A tryptophan sits on a strand of the target, a Bet v1-like protein from leotiomyceta, in a site that also includes a largely hydrophobic helix face, two arginines and several loop residues.

Target sequence: MDSASASANRVTGVGWNVNPIEHPMTAAWSLPIEDSEFRSLIRGFQPEAMEDRWMCCTDGPDQQGSIVVHIYRSWTRKEQFQLKAKALTVDGEAGGNGTSGAEITEIKWDRGSEPNEVAEPQAKDLAAMVCRYVLGCKLEAWP

Starting minibinder, 63 residues: NPAADLSPEKRRELLEYYRKMFRMYQRQYDGAVERGDDGSAEEIRELERELEYYYEQIQALEQ

Structure prediction before any mutation:
């Protein structure tokens, strides 16, 4: 397992030949998550077999505890989602060390092309399924 | 076979995920066919491969 980050198991995406979201849409998405889920978002996902259709890596956290999660289709190498998230701070500490939790704050997705563009609710549902199935995030606050 | 080792709960979750993916790609495929321009041909091939993959995963889990 090779990682350029603070975690030995963190996926970095180095050497990935990927393309950004072709038809971007952005929406607010306020979704509380646990610290373990935040760490799983940071860890990402490296496909290990042809059946793994996603690959994920994460920028950050920055000094404010914010991250950007990039979610790509491994087959096409096209970015389908970005999720912004941040650690929840407490008095006297950054990064949530004195409390549990973090928060997803924004989703960006590829709406595709007419006539069957992906709407915001559909994008949130699909991104949640990717988080749950691929990244191991329960996202219990999202139905 | 990974599908054979899944709990009933995990199998249900995975099936729901594959069905949502299949429906999303089906809609995009239908749109690409409707457009029918030169750029759509490559898009259609990519979508057909995705649809075939998810269809096969759904069939495997429904057995």
């Amino acid at each position: 397992m090779d990682s350029a980050s603070a975690s030995a198991n963190r996926v970095t995406g180095v050497g990935w030949n990927v393309n950004p979201i072709e038809h971007p849409m952005t929406a607010a998405w306020s979704l509380p998550i646990e610290d373990s889920e935040f760490r799983s978002l940071i860890r990402g996902f490296q496909p290990e077999a042809m059946e793994d259709r996603w690959m994920c890596c994460t920028d950050g956290p920055d000094q404010q505890g914010s991250i950007v999660v990039h979610i790509y289709r491994s087959w096409t190498r096209k970015e389908q989602f970005q999720l912004k998230a941040k650690a929840l701070t407490v008095d006297g500490e950054a990064g949530g060390n004195g409390t549990s939790g973090a928060e997803i704050t924004e989703i960006k997705w590829d709406r595709g092309s007419e006539p069957n563009e992906v709407a915001e609710p559909q994008a949130k549902d699909l991104a949640a399924m990717v988080c749950r199935y691929v990244l191991g995030c329960k996202l219990e606050a999202w139905p | 076979n990974p599908a054979a080792d899944l709990s009933p709960e995990k199998r249900r979750e995975l099936l729901e995920y594959y069905r949502k993916m299949f429906r999303m790609y089906q809609r995009q495929y239908d749109g690409a066919v409707e457009r029918g321009d030169d750029g759509s041909a490559e898009e259609i091939r990519e979508l057909e491969r995705e649809l075939e993959y998810y269809y096969e995963q759904i069939q495997a889990l429904e057995q």

The binder's first helix meets that tryptophan, Trp54, along with target Leu126, Met129 and Tyr133, and reaches the loop around Asn116. Its second helix faces charged target residues, including Arg53, Arg73 and Lys78. All structures and binding effects here are computed, so treat them as plausible estimates, not measurements.

## Candidate 1

Q: Would the binder bind better or worse after Tyr53→Met?

A: Worse, the prediction says. On the second helix, binder Tyr53 lies against target Glu51 and Arg53 and hydrogen-bonds to the Glu51 backbone. With methionine the binder cannot be placed reliably, suggesting that the ring matters. The starting design remains the baseline.

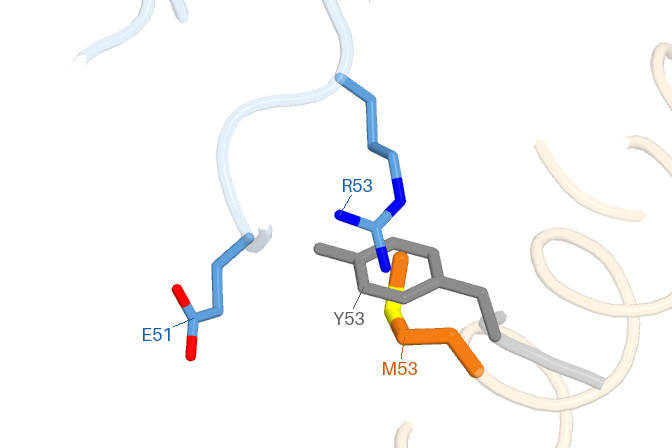
Tyr53→Met beside target Glu51 and Arg53, with the old side chain gray, the new one orange and target residues blue. Here and below, any dashes link polar atoms that lie close in one sampled model; only those that persist from model to model count as bonds in the text.

## Candidate 2

Q: Does Met24→Phe tighten or loosen the modelled complex?

A: It tightens it greatly and becomes the baseline. On the first helix, methionine touches target Leu126, whereas phenylalanine also reaches Val118. A broad, rigid ring probably covers this hydrophobic patch better. Binder Arg27, Gln28 and Arg35 gain hydrogen bonds to the target's loop backbone, while Arg49 leaves target Trp75.

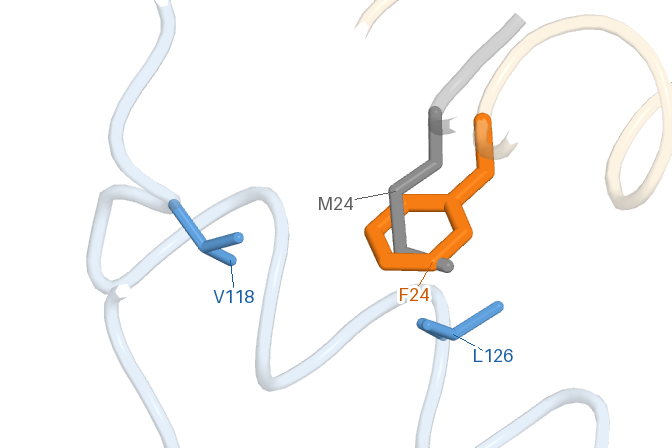
Met24→Phe with target Val118 and Leu126.

## Candidate 3

Q: Tyr17→Gln/Met21→Gly/Glu34→Leu: keep or toss?

A: Toss; predicted binding worsens sharply. In the baseline, binder Tyr17 and Met21 engage target Trp54 and the hydrophobic helix face, and Glu34 touches target Pro115. No dependable pose remains. Stripping away hydrophobic bulk is a likely cause, though no mutation is isolated.

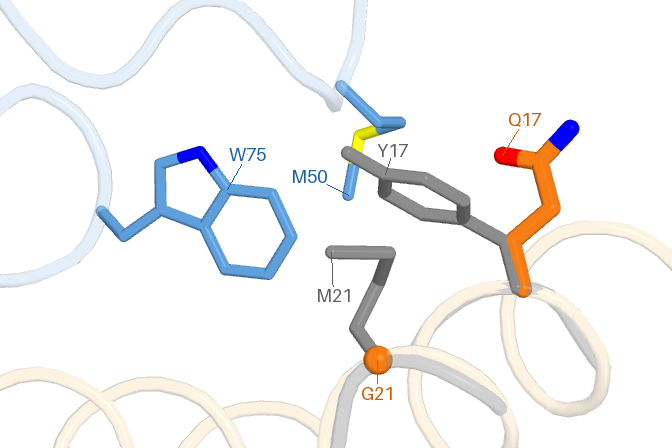
Tyr17→Gln/Met21→Gly near target Met50 and Trp75, with the old binder laid onto the new pose.

## Candidate 4

Q: What would you anticipate for binding after Tyr25→Phe?

A: A predicted improvement, and the baseline adopts it. Binder Tyr25, on the first helix, only grazes target Trp54 and Arg73, while phenylalanine rests against both. Dropping the hydroxyl may let the ring settle closer.

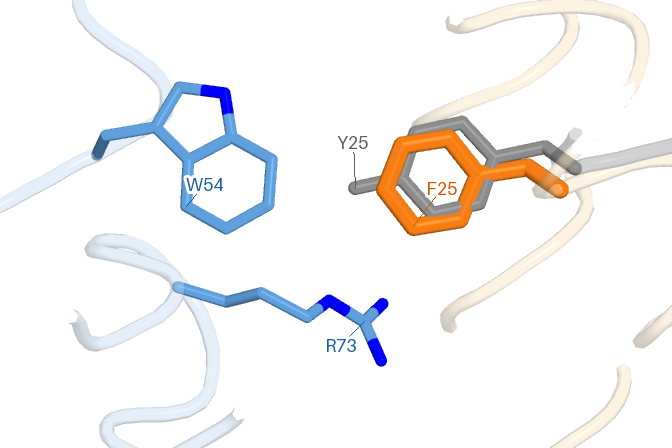
Tyr25→Phe with target Trp54 and Arg73.

## Candidate 5

Q: Would Glu34→Gln make the binder better?

A: Probably not; it looks unchanged, so the baseline stands. Either side chain touches Pro115 in the target's loop, a contact that seems not to need a charge.

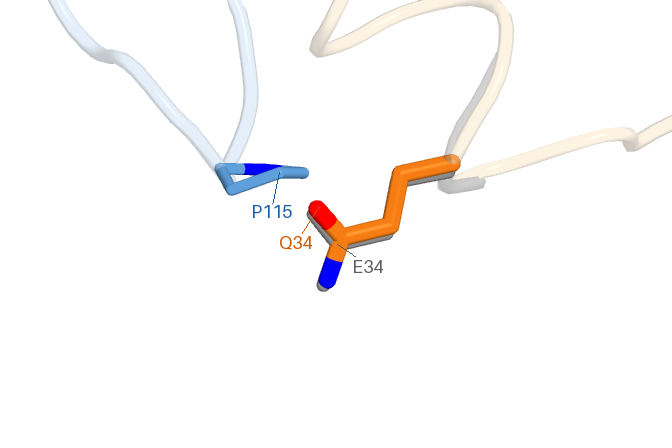
Glu34→Gln beside target Pro115.

## Candidate 6

Q: Does Met21→Ile/Phe24→Arg/Phe25→Lys improve binding?

A: No, it is predicted to bind far worse. The baseline residues together cover target Trp54, Arg73, Val118, Leu126 and Met129, and their replacements yield no trustworthy pose. Two new positive charges probably suit neither the hydrophobic surface nor Arg73.

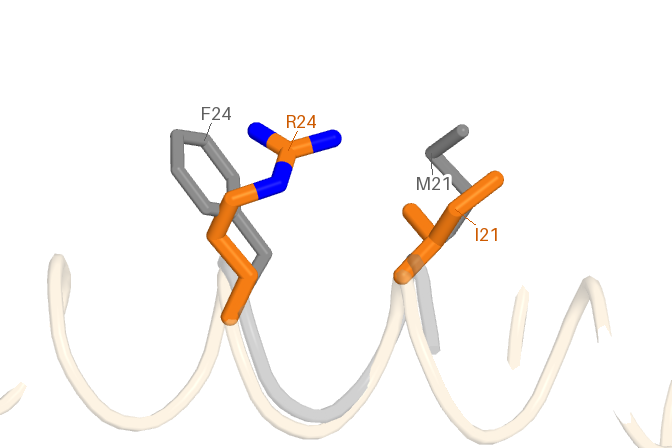
Met21→Ile/Phe24→Arg, with the old binder laid onto the new pose and no target residue close enough to draw.

## Candidate 7

Q: Is binding better or worse after Met21→Phe/Arg49→Asn/Tyr53→Phe?

A: Better, as modelled, and all three join the baseline. Binder Phe21 still meets target Trp54 and Leu126 but trades Met129 for Val130. Binder Asn49 hydrogen-bonds to target Arg53, which the like-charged Arg49 hardly reached. Binder Phe53 retains the tyrosine's packing without its hydrogen bond.

Elsewhere, binder Tyr17 regains a hydrogen bond to target Trp54, and binder Glu50 a salt bridge to target Arg73. Fuller hydrophobic packing may explain the gain, but no single mutation can claim it.

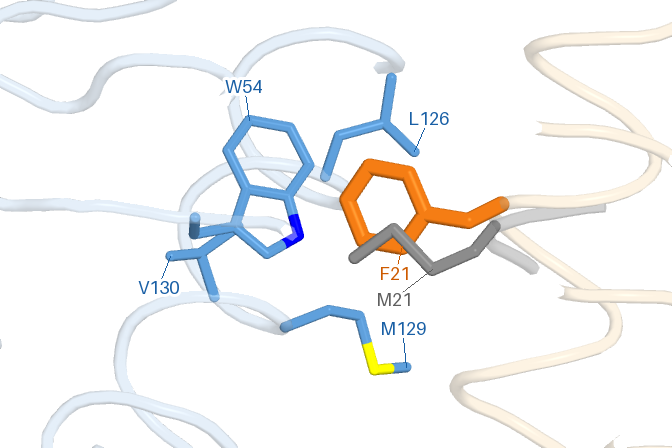
Met21→Phe among target Trp54, Leu126, Met129 and Val130.

## Candidate 8

Q: In the model, does Leu14→Phe/Phe25→Val/Asp30→Pro tighten or loosen the complex?

A: It loosens the modelled complex severely. Binder Phe14 gains contact with target Tyr133, but Val25 scarcely reaches target Arg73, and Pro30 has no steady partner. Binder Gln28 and Arg35 lose their bonds to the target's loop, with Gln28 turning to Arg73. The missing ring could be responsible, as could proline distorting the first helix.

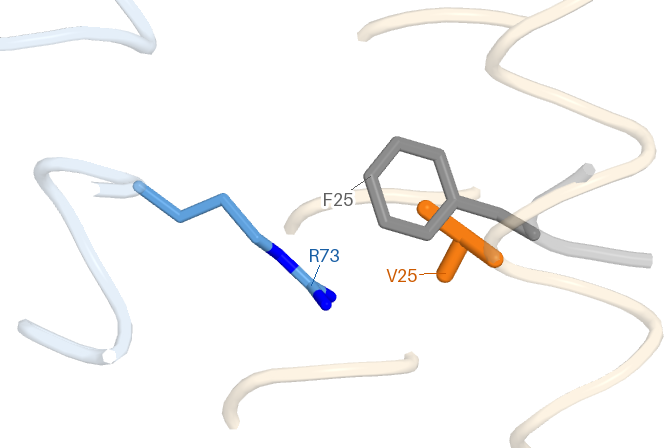
Phe25→Val beside target Arg73.

## Candidate 9

Q: Keep or toss Phe24→Arg/Asp30→Thr/Arg35→His?

A: Toss; expected binding falls steeply. Baseline Phe24 covers target Leu126, Arg35 holds the target's loop at Ser113 and Glu114, and Asp30 is marginal. The candidate has no convincing placement, plausibly because it puts charge on a hydrophobic patch while removing a loop anchor.

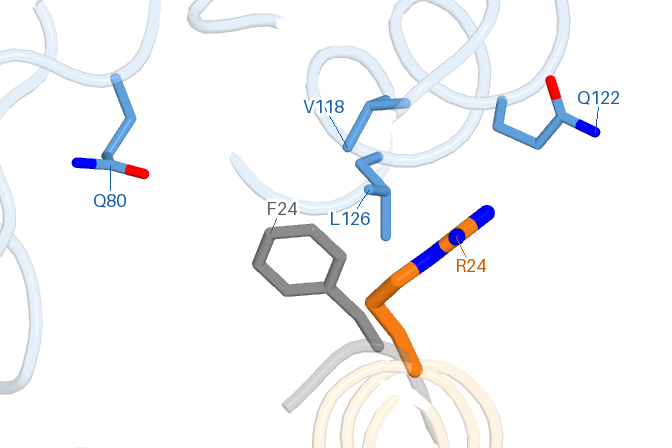
Phe24→Arg with target Gln80, Val118, Gln122 and Leu126.

## Candidate 10

Q: If you tried Glu16→Asp/Arg27→Ala/Phe53→Lys, what would you expect?

A: A decline in predicted binding. The shorter binder Asp16 nearly loses target Met129, and binder Lys53 gives up target Glu51 while staying beside the like-charged Arg53. Binder Ala27 preserves the arginine's packing and backbone hydrogen bond with target Asn116, so the other two mutations seem likelier causes.

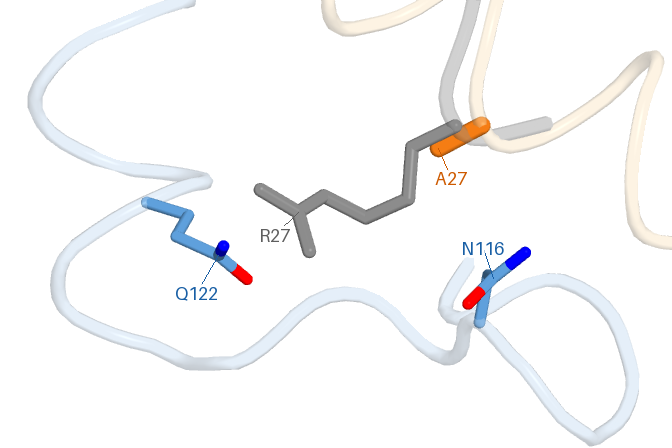
Arg27→Ala with target Asn116 and Gln122.

## Candidate 11

Q: Would Arg27→Gln give a better binder?

A: Probably not; the prediction hardly moves, and Arg27 stays. Glutamine keeps the contacts with target Asn116 and adds hydrogen bonds to its backbone and to target Gln122. These bring no evident benefit, perhaps because they merely replace bonds to water.

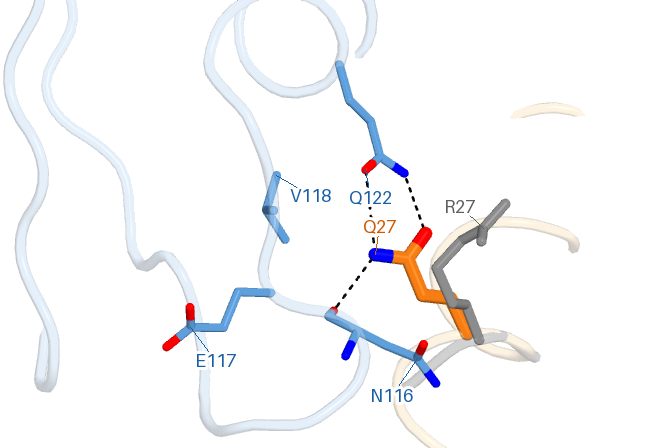
Arg27→Gln with target Asn116, Glu117, Val118 and Gln122.

## Candidate 12

Q: Does Glu13→Asp help the binder hold the target?

A: No, computed binding stays about the same, and the baseline is retained. On the first helix, Glu13 leans on target Tyr133, while the shorter aspartate makes no lasting contact. That touch appears dispensable.

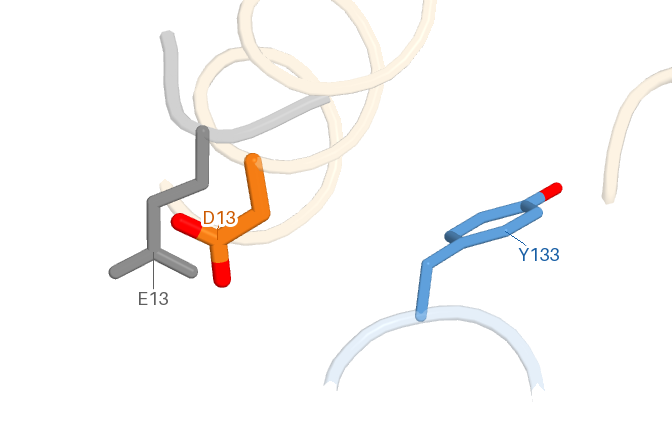
Glu13→Asp near target Tyr133.

## Candidate 13

Q: Would Phe24→Glu/Gly31→Ile/Glu34→Tyr bind better or worse?

A: Far worse, by prediction. Binder Glu24 still touches target Leu126 and hydrogen-bonds to Gln122, Ile31 meets target Asn116, and Tyr34 finds no stable partner. Binder Arg27, Gln28 and Arg35 each lose a loop contact. A carboxylate against leucine is probably costly, and the added bulk at binder position 31 may displace the loop.

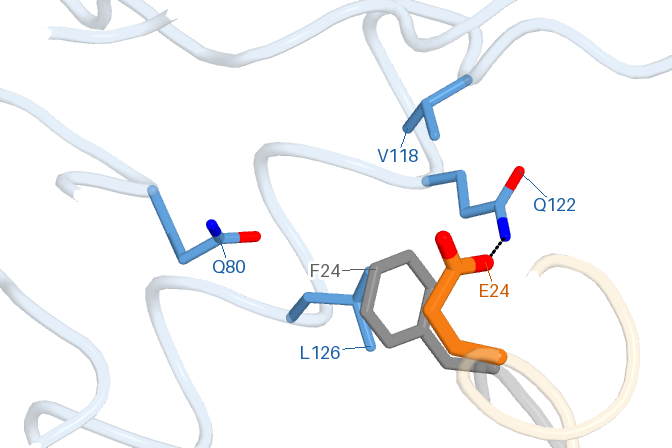
Phe24→Glu with target Gln80, Val118, Gln122 and Leu126.

## Candidate 14

Q: Is the computed complex tighter or looser with Tyr17→Val/Phe24→Thr/Asn49→Glu?

A: Much looser, as computed. Binder Val17 retains target Met129 and Tyr133 but cannot hydrogen-bond to Trp54. Binder Thr24 still touches target Leu126, while position 49 trades its bond to target Arg53 for contact with Trp75. Binder Glu16, Lys20 and Gln28 also lose contacts. Small branched residues probably cannot fill the space of the two rings.

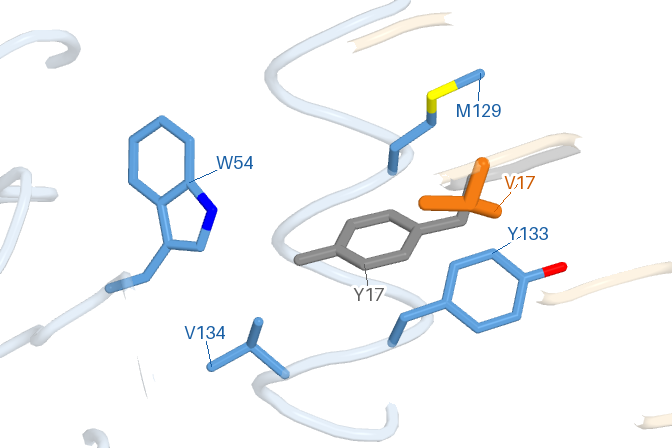
Tyr17→Val with target Trp54, Met129, Tyr133 and Val134.

## Candidate 15

Q: Phe21→Ile/Phe53→Ser/Tyr54→Gln: keep or toss, binding-wise?

A: Toss; modelled binding is much weaker. Baseline Phe21 sits against target Trp54, Leu126 and Val130, and binder Phe53 against target Glu51 and Arg53, while binder Tyr54 only skims the site. No reliable pose emerges, plausibly because both helices lose aromatic packing at once.

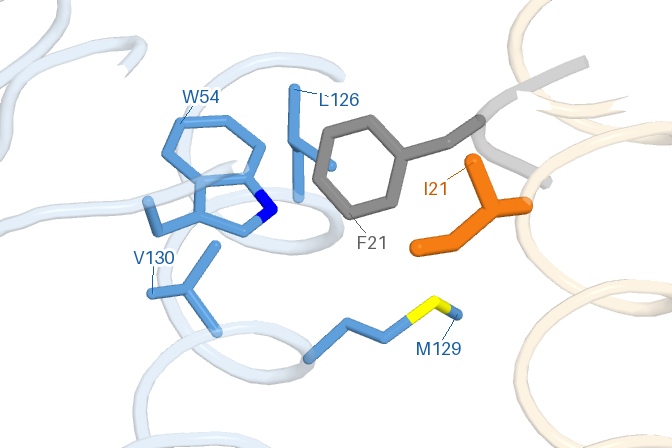
Phe21→Ile among target Trp54, Leu126, Met129 and Val130.

## Candidate 16

Q: What outcome would you anticipate from Lys10→Tyr/Phe25→Tyr/Glu46→Asp?

A: Essentially no predicted change, so none is carried forward. Binder Tyr10 gains packing with target Tyr133, and Tyr25 stays on target Arg73. Binder Asp46 keeps target Thr76 but loses the salt bridge to Lys78. Since phenylalanine beats tyrosine at position 25 in candidate 4, gains and losses may cancel here.

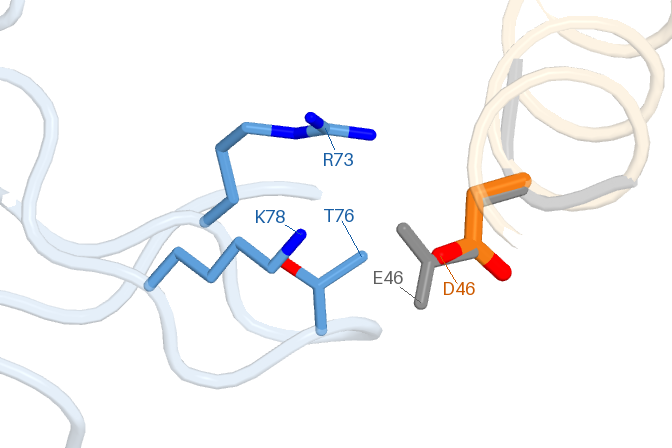
Glu46→Asp with target Arg73, Thr76 and Lys78.

## Candidate 17

Q: Would Asn49→Glu improve the binder?

A: Probably not; it looks much the same, and Asn49 stays. The hydrogen bond to target Arg53 gives way to a glancing touch, with no salt bridge despite the opposite charges. That hydrogen bond seems to contribute little.

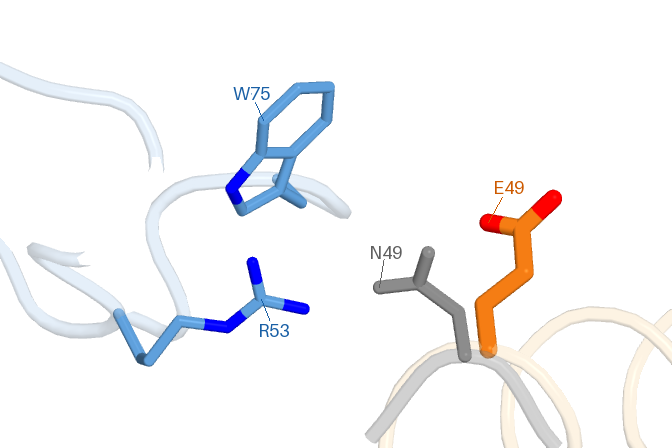
Asn49→Glu with target Arg53 and Trp75.

## Candidate 18

Q: Does Phe24→Ile strengthen binding?

A: No, it is expected to bind worse. Isoleucine still meets target Leu126, but binder Gln28 loses its bond to the target's Asn116 backbone, and Arg35 leaves target Ser113. Hydrophobicity alone seems insufficient: the ring's size and shape may help seat the helix against the loop.

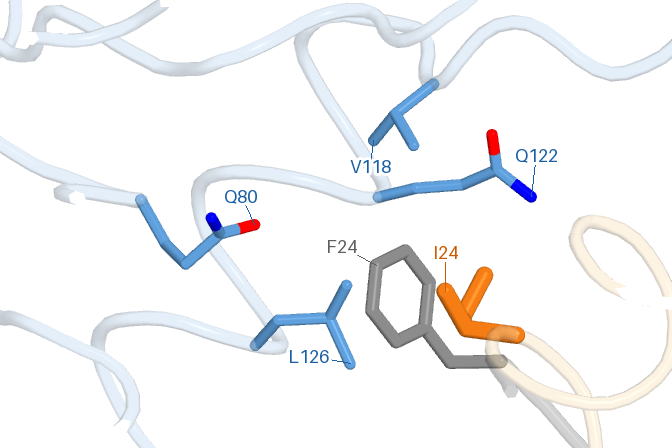
Phe24→Ile with target Gln80, Val118, Gln122 and Leu126.

## Candidate 19

Q: Better or worse binding after Leu14→Val?

A: Neither; it is predicted to be similar, so Leu14 stays. Valine rests on target Tyr133, which leucine only brushes, and binder Tyr18 gains a hydrogen bond to the same residue. The contacts do not explain why no benefit follows.

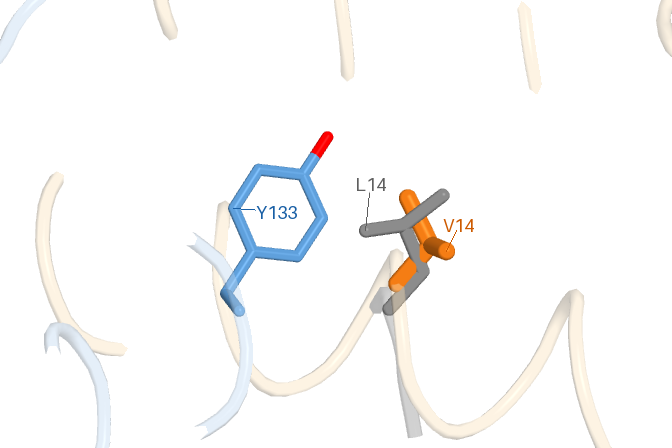
Leu14→Val beside target Tyr133.

## What this target wants

The best design is candidate 7, which carries Met21→Phe/Met24→Phe/Tyr25→Phe/Arg49→Asn/Tyr53→Phe and is predicted to bind far better than the start.

Its sequence: NPAADLSPEKRRELLEYYRKFFRFFQRQYDGAVERGDDGSAEEIRELENELEFYYEQIQALEQ

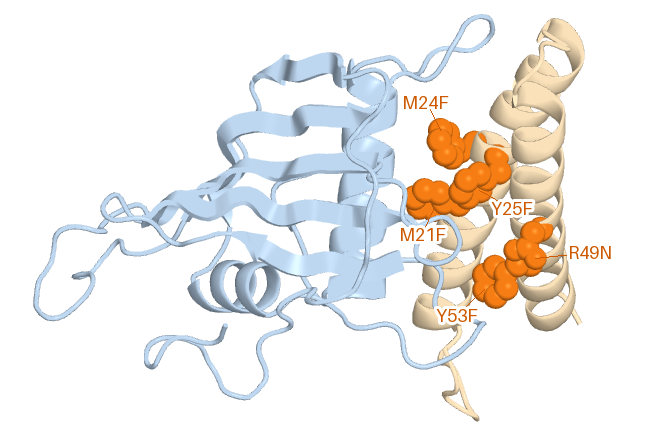
The whole final complex, with the target pale blue, the binder pale orange and side chains that differ from the start as orange spheres.

The predictions favor an aromatic face on the binder's first helix. The clearest case is Phe24 over target Leu126, where it beats both methionine and isoleucine. Phe25 against target Arg73 also wins as a single mutation. Combined mutations support Phe21 against target Trp54, Leu126 and Val130, and Tyr17, which bonds to target Trp54 while covering Met129 and Tyr133.

On the second helix, they favor a ring at binder position 53 against target Glu51 and Arg53. Binder Glu46 and Glu50 supply salt bridges to the target's basic residues, though neither is tested alone. The loop contacts of binder Gln28 and Arg35 also look worth preserving, since several weaker candidates lose them.

Binder positions 13, 14, 27, 34 and 49 tolerate the single mutations tried, and extra contacts there bring no predicted gain. The predictions argue against charged or small residues on the aromatic face and, less certainly, against proline within the first helix.